The target is an extensin family protein from Roseobacteraceae.

Target sequence: MAALTDLGVTFVTGDPITEAEDRDCGMVNPVTITEIATGVDLEPDATLRCSTALAAARWVADAVGPFSQKLGDRGRLVGLDNGTAYLCRPRADGETSEHAFGNALDIMAFRFERGDPIPVQPRGGDGTIEESFQRAVRSAACLDFTTVLGPGSDPDHRDHLHLDVKWRENGFRICQ

Starting minibinder sequence: NKALEEIRRKIDEIEIVLGERLDEVGKAEGAGASHAVLEQAKSNFRKAFKVYAKFHERHVELIKEDRRRNQ

Co-folded model of the target and the binder:
């Protein structure tokens, strides 16, 4: 908790979450995040395990924030659009999603003081600033998250970055 | 624009290095390495990432210059 505060995260701790009808869902120490860094909102608010929140906060502090400052005409980063955080739903193949443990966060877009947001979307290699930014923040996420998926990974990830902290034997990471 | 092509090639090359450094982080984690060994692997990734960040900054500058020349 102190590490989140040191990174400028605005959050509320909650009681353990359990699901009476699905014991695989839930988390013991949820945090609900309204700002992922000072002046950077996370909309809608995201409920996550503390370790996942910390990974997201480090990613924003070390990469998203600094790279956003290099864009010029947009001003400061003011928000990230959250697609999904905690969600108690099985995957289609019957396996429990990392979202069901509060281990995953989907990011749909980056918002700025001025100008258009940068949505996460397929990028065609046109060499735009938006493509350069999306590529940079996605690459950086691979240090903080053990699974990074997005446009080009599969059809389900065309419009967001999927970021999770899934533990894998032997330290295997997915960085796509 | 030759400068744009060159910086994009450098970014492609440094991304290969980032992947290699990330593999080293994963190996250290999977082996249960000491805090010092794991932090060294992460530091090596961060060093490569600083180079990537400089190339990204240059890439943005060159895109802006190209837009001005084509006005």
């Amino acid at each position: 908790m102190a590490a989140l505060t040191d990174l400028g995260v605005t959050f509320v701790t909650g009681d353990p979450i359990t699901e009476a009808e699905d014991r695989d869902c839930g988390m013991v120490n949820p945090v609900t995040i309204t700002e992922i860094a000072t002046g950077v909102d996370l909309e809608p608010d995201a409920t996550l395990r503390c370790s996942t929140a910390l990974a997201a906060a480090r990613w924003v502090a070390d990469a998203v924030g600094p790279f956003s400052q290099k864009l010029g005409d947009r001003g400061r980063l003011v928000g990230l659009d959250n697609g999904t955080a905690y969600l108690c739903r099985p995957r289609a193949d019957g396996e429990t999603s990392e979202h069901a443990f509060g281990n995953a966060l989907d990011i749909m877009a980056f918002r700025f003081e001025r100008g258009d947001p940068i949505p996460v979307q397929p990028r065609g290699g046109d060499g735009t600033i938006e493509e350069s930014f999306q590529r940079a923040v996605r690459s950086a996420a691979c240090l903080d998250f053990t699974t990074v998926l997005g446009p080009g990974s599969d059809p389900d990830h065309r419009d967001h970055l999927h970021l999770d902290v899934k533990w894998r034997e032997n330290g295997f990471r997915i960085c796509q | 624009n030759k400068a744009l092509e060159e910086i994009r090639r450098k970014i492609d090359e440094i991304e290969i290095v980032l992947g290699e450094r990330l593999d080293e982080v994963g190996k250290a984690e999977g082996a249960g390495a000491s805090h010092a060994v794991l932090e060294q692997a992460k530091s090596n990734f961060r060093k490569a990432f600083k180079v990537y960040a400089k190339f990204h900054e240059r890439h943005v500058e060159l895109i802006k210059e190209d837009r001005r020349r084509n006005q």

Every structure and every effect on binding described here comes from computation, with no experiment behind it.

## Variant 1: L22F+R46V

L22F+R46V gives a far worse predicted binder, so the starting design remains the incumbent. Leu22, on the binder's first helix, rests against target Cys142, Arg173 and Cys175, while Arg46, on the second, lies against target Leu143. The variant cannot be placed reliably on the target, so there are no new contacts to interpret, and neither replacement can be blamed alone.

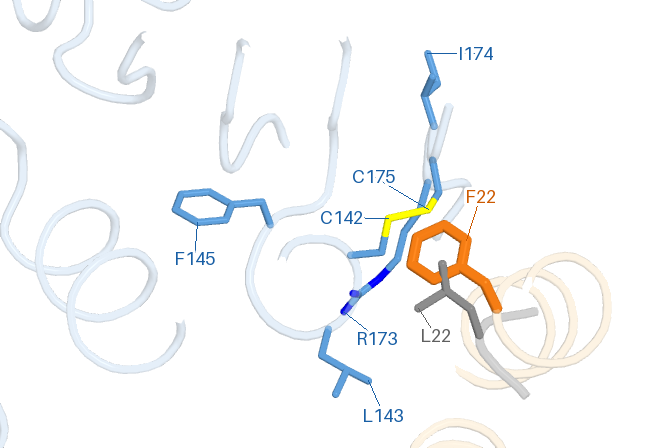
L22F, with the old side chain in gray, the new one in orange, and target residues including Cys142, Arg173 and Cys175 in blue. In every panel, a dashed line is a polar contact in that particular model; only those that persist from model to model count as bonds in the text.

## Variant 2: F49W

Binding is modelled for F49W, which helps and is carried forward. On the second helix, Phe49 touches target Phe67 and Ala140. Tryptophan instead spans target Ala63, Ala136, Ser139 and Ala140, and hydrogen-bonds to the Ala136 backbone. The broader ring and its NH probably explain the gain, which comes although binder Glu57 loses its salt bridge to target Lys70.

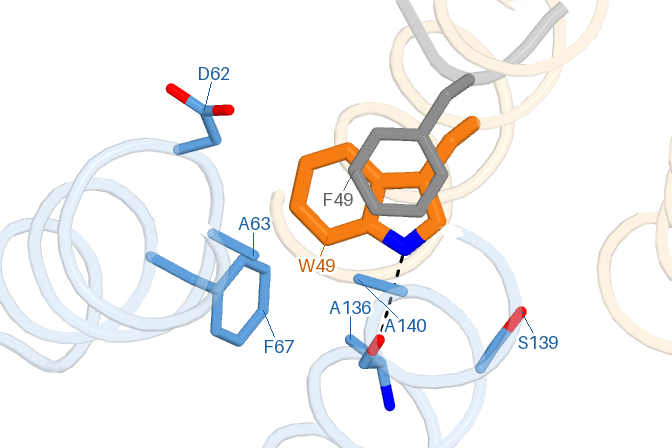
F49W among target residues including Ala63, Phe67, Ala136 and Ala140.

## Variant 3: G30P+Y52W

G30P+Y52W amounts to a large predicted setback. Pro30, on the first helix, meets target loop residues Asn170 and Gly171, which glycine only grazes. Trp52, on the second, adds target Arg135 to the tyrosine's contacts with Ala136 and Ser139, but binder His56 loses its hydrogen bond to target Ser132. Helix strain from proline or crowding by tryptophan could outweigh the added contact.

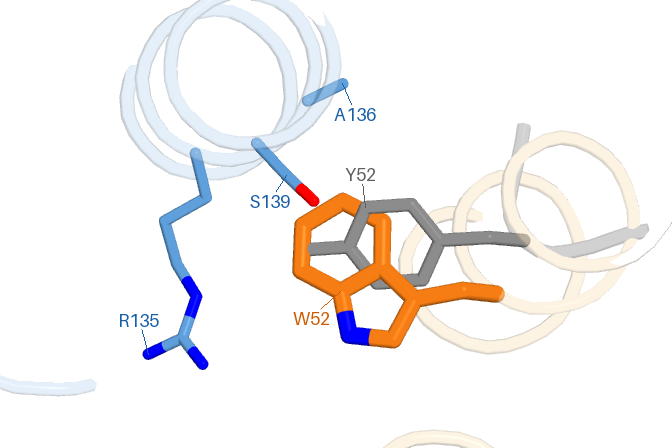
Y52W beside target Arg135, Ala136 and Ser139.

## Variant 4: L22I+H56F

Introduced into this binder, L22I+H56F improves predicted binding, and both replacements stay. Ile22 trades target Cys175 for Leu143. On the second helix, Phe56 gives up histidine's hydrogen bond to target Ser132 and its contact with Arg135, but gains Lys70 and Phe133 while still touching Phe67, Ser132 and Ala136. A nonpolar ring plausibly suits these aromatic neighbours, though the credit cannot be divided between the replacements.

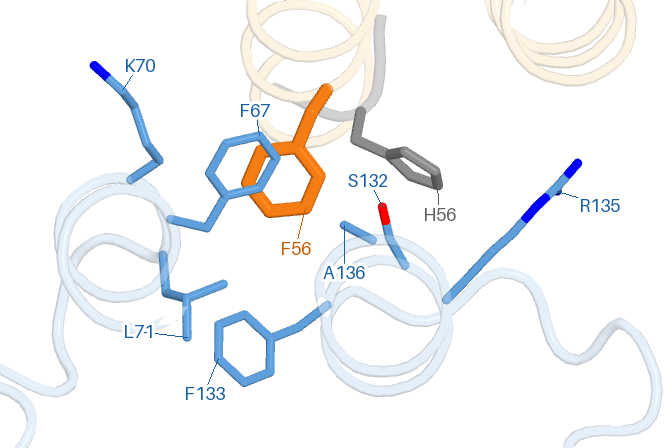
H56F among target residues including Phe67, Lys70, Ser132 and Phe133.

## Variant 5: R46L

When R46L enters the incumbent, predicted binding is weakened. Leucine touches target Leu143 as arginine does, but binder Lys42 loses its contact there. The long aliphatic stems of Arg46 and Lys42 may cover this residue better together than a leucine can.

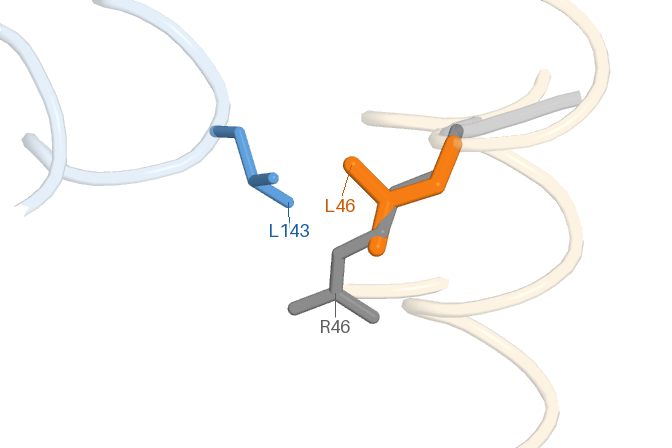
R46L next to target Leu143.

## Variant 6: R8K+F45Y

The computed binding outlook for R8K+F45Y is strongly negative. On the first helix, Arg8 hydrogen-bonds to the backbone of target Gly127, which the shorter lysine hardly reaches. Tyr45, on the second, keeps phenylalanine's contact with target Leu143, but binder Lys42 and Arg46 lose theirs. The missing bond, a poorly accommodated hydroxyl, or both could be responsible.

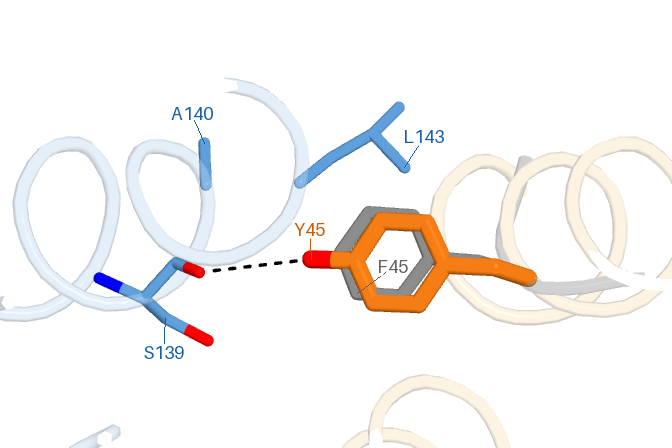
F45Y with target Ser139, Ala140 and Leu143.

## Variant 7: R46A

R46A makes a worse predicted binder. Alanine has no lasting contact with the target, and binder Lys42 again comes away from target Leu143. As with leucine, the likely cost is poorer coverage of that hydrophobic side chain.

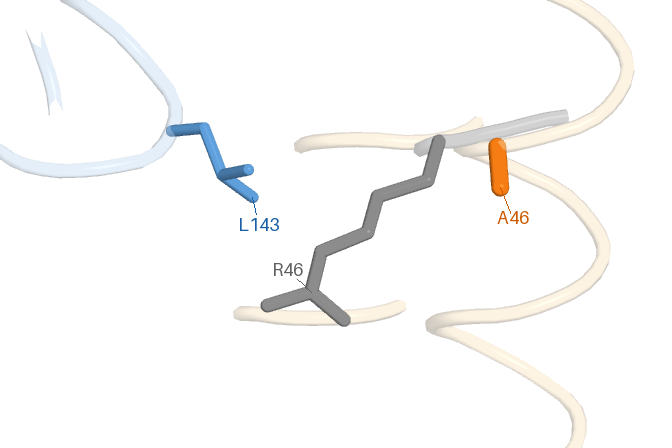
R46A next to target Leu143.

## Variant 8: I22M

Binding is computed for I22M, which hurts it badly. Methionine touches the same target residues as isoleucine, Cys142, Leu143 and Arg173, although binder Glu15 stops packing against target Arg135. The contacts hardly explain so large a drop. A flexible chain may cost more to hold in place than a compact, branched one.

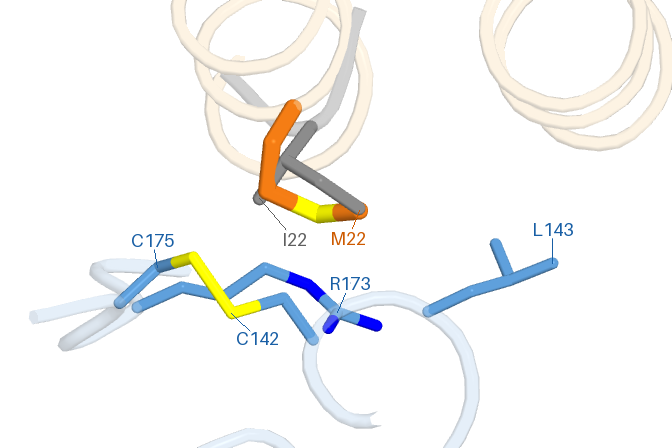
I22M with target Cys142, Leu143, Arg173 and Cys175.

## Variant 9: E57A

E57A comes out as a neutral change in the prediction and is not kept. Glu57, on the second helix, forms a salt bridge with target Lys70, whereas alanine only brushes it. Such a pair may be worth little when water can solvate both charges.

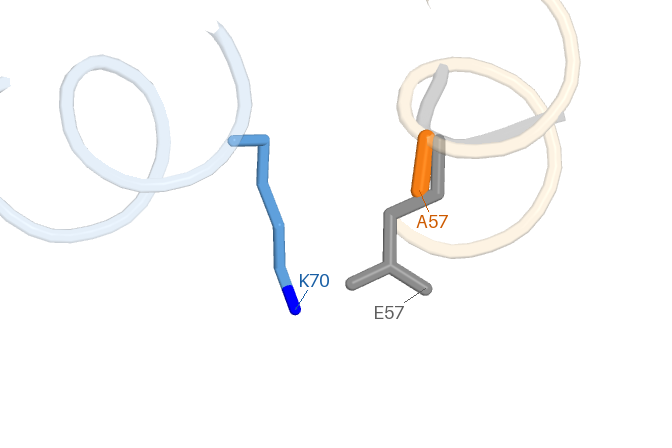
E57A beside target Lys70.

## Variant 10: A53P

Placed in this binder, A53P has essentially no predicted effect, and alanine stays. Both residues sit against target Phe67 from the second helix. Proline usually strains a helix, but new contacts may compensate: binder Glu15 hydrogen-bonds to target Ser139, and binder Val25 meets target Arg173.

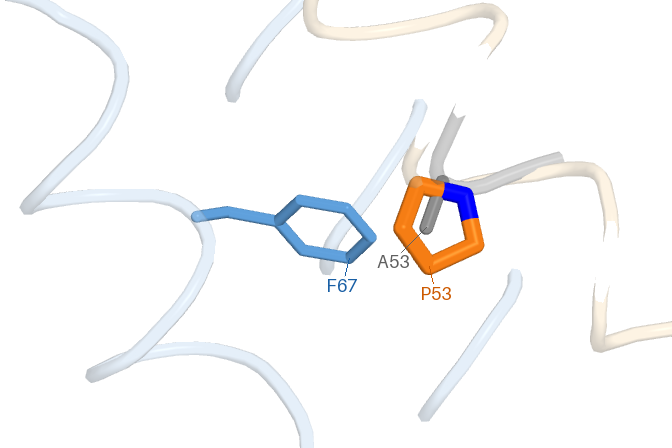
A53P beside target Phe67.

## Variant 11: F56I

With F56I in the incumbent, modelled binding is greatly weakened. Isoleucine still reaches target Phe67 and Ser132, but loses Lys70, Phe133 and Ala136, and binder Arg8 loses its bond to target Gly127. This single replacement suggests that the site needs the reach and flat face of a ring, beyond hydrophobicity alone.

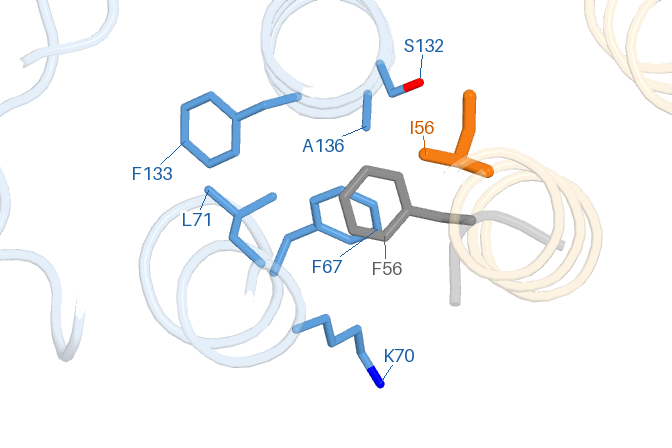
F56I among target residues including Phe67, Lys70, Phe133 and Ala136.

## Variant 12: V60N

The predicted outlook for V60N is neutral, so valine remains. Asparagine preserves this second-helix contact with target Ile129 and adds a hydrogen bond to Ser132. However, binder His59 and Lys64 lose their bonds to target Ser132 and the Leu71 backbone, respectively, so the changes appear to cancel.

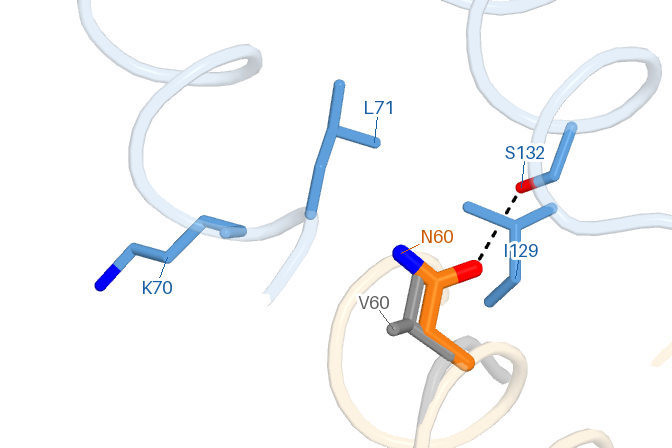
V60N with target Lys70, Leu71, Ile129 and Ser132.

## Variant 13: E29S

E29S brings no real change in predicted binding and is left behind. The first helix loses Glu29's salt bridge to target Arg173, and serine merely skims target Gly171. Binder Val25 now leans on Arg173, so either that compensates or the bridge contributes little.

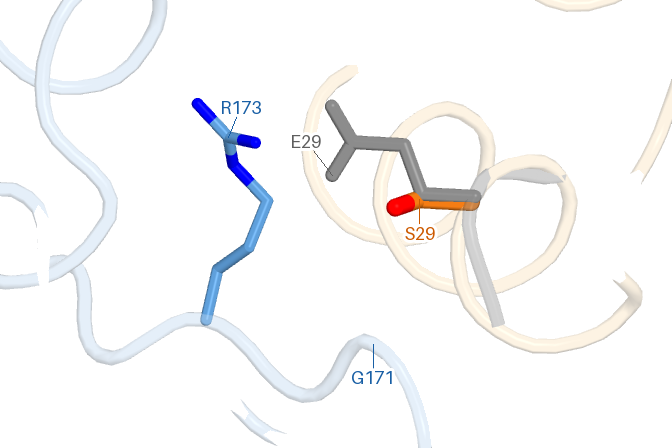
E29S near target Gly171 and Arg173.

## Variant 14: G19K

Binding is modelled for G19K, which helps and joins the incumbent. Gly19, in the first helix, has no persistent target contact, and lysine only just reaches target Cys175. Binder Glu15 gains a hydrogen bond to target Ser139, but that also appears with the neutral A53P. The benefit may be indirect, since lysine favors a helix much more than glycine does.

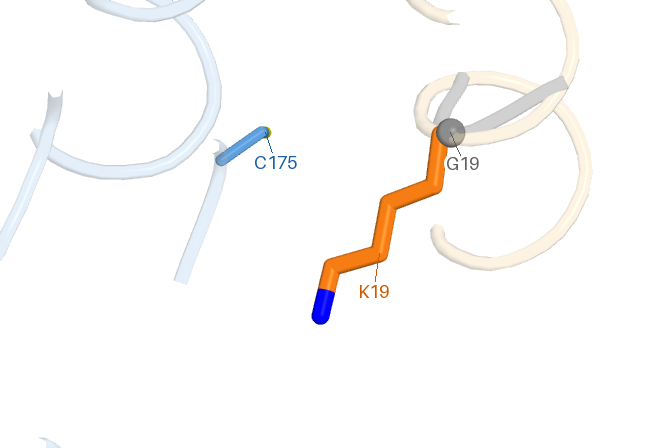
G19K near target Cys175.

## Variant 15: W49L+R67V

W49L+R67V is a predicted improvement, and both replacements are kept. Leu49 holds on to target Phe67 and Ala140 but releases Ser139. Near the end of the second helix, Val67 drops arginine's marginal contact with target Ile129.

Meanwhile, binder Phe45 reaches target Ala140, binder Tyr52 bonds to the target's Ala136 backbone, and binder Phe56 meets target Leu71. The smaller leucine may let its neighbours settle closer, although R67V could also contribute.

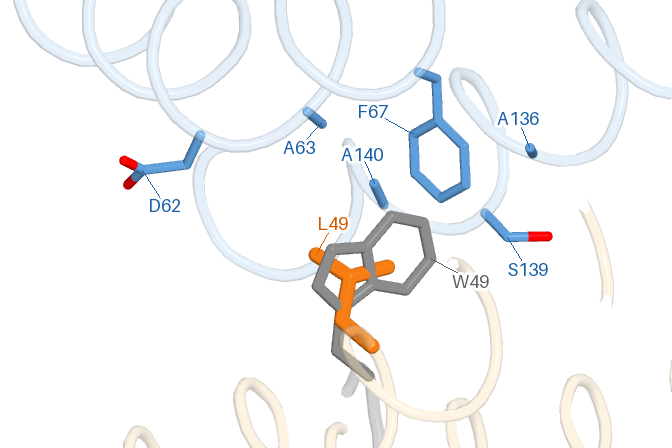
W49L among target residues including Phe67, Ala136, Ser139 and Ala140.

## Variant 16: R8M+L49F

Introduced together, R8M+L49F impairs predicted binding. Methionine cannot replace arginine's hydrogen bond to target Gly127. Phe49 touches target Phe67 and Ala140 as leucine does, but binder Phe45, Tyr52 and Phe56 lose target Ala140, Phe67 and Leu71, respectively. The ring may hold the helix away, though its effect cannot be separated from the loss of Arg8.

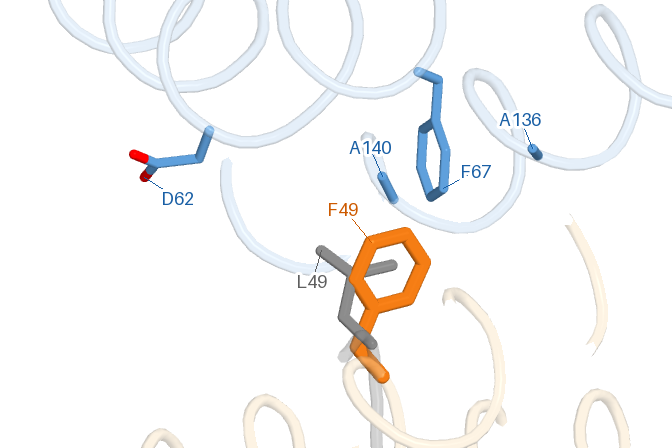
L49F with target Asp62, Phe67, Ala136 and Ala140.

## Variant 17: L49P

When L49P enters the incumbent, computed binding is sharply weakened. Proline loses target Ala140 and scarcely meets Phe67, while binder Ile22, Lys42 and Phe45 also shed contacts. Unlike proline at binder position 53, it fails to preserve the local packing, and it may distort the helix as well.

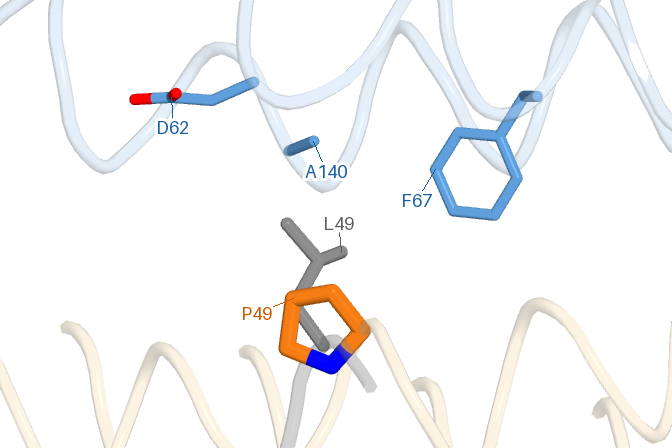
L49P with target Asp62, Phe67 and Ala140.

## The final design and what the target favors

The best design is variant 15, which carries G19K+L22I+F49L+H56F+R67V relative to the start and is predicted to bind far better.

Final sequence: NKALEEIRRKIDEIEIVLKERIDEVGKAEGAGASHAVLEQAKSNFRKALKVYAKFFERHVELIKEDVRRNQ

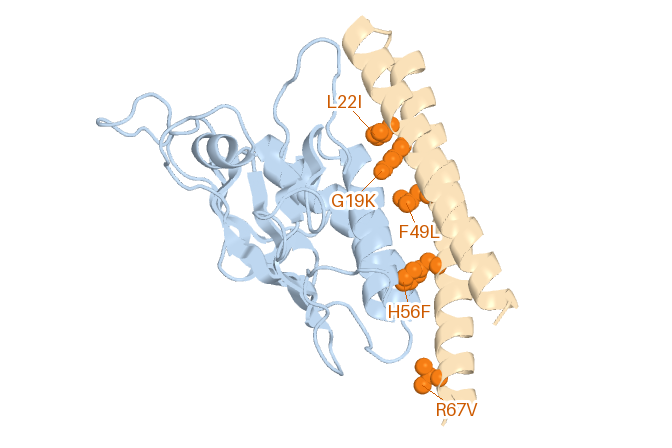
The final complex, with the target in pale blue, the binder in pale orange, and side chains that differ from the start as orange spheres.

The predictions favor a hydrophobic face on the binder's second helix, laid across target Phe67, Ala136, Ala140 and Leu143. On the binder, that means phenylalanine at 56, supported by Phe45 and Tyr52, and a substantial nonpolar side chain at 49. There, tryptophan beats phenylalanine, and leucine paired with Val67 does better still. Position 22 favors compact isoleucine over methionine, position 46 favors arginine against target Leu143, and position 19 favors lysine over glycine.

Binder Arg8, Phe45 and Tyr52 seem worth keeping, though each is replaced only alongside another residue. The salt bridges from binder Glu29 and Glu57 appear individually dispensable, and position 60 tolerates asparagine. The predictions argue against swapping the ring at 56 for a smaller branched chain, shortening Arg46, or placing methionine at 22 or proline at 49. They also caution against gaining a contact at the expense of those its neighbours already make.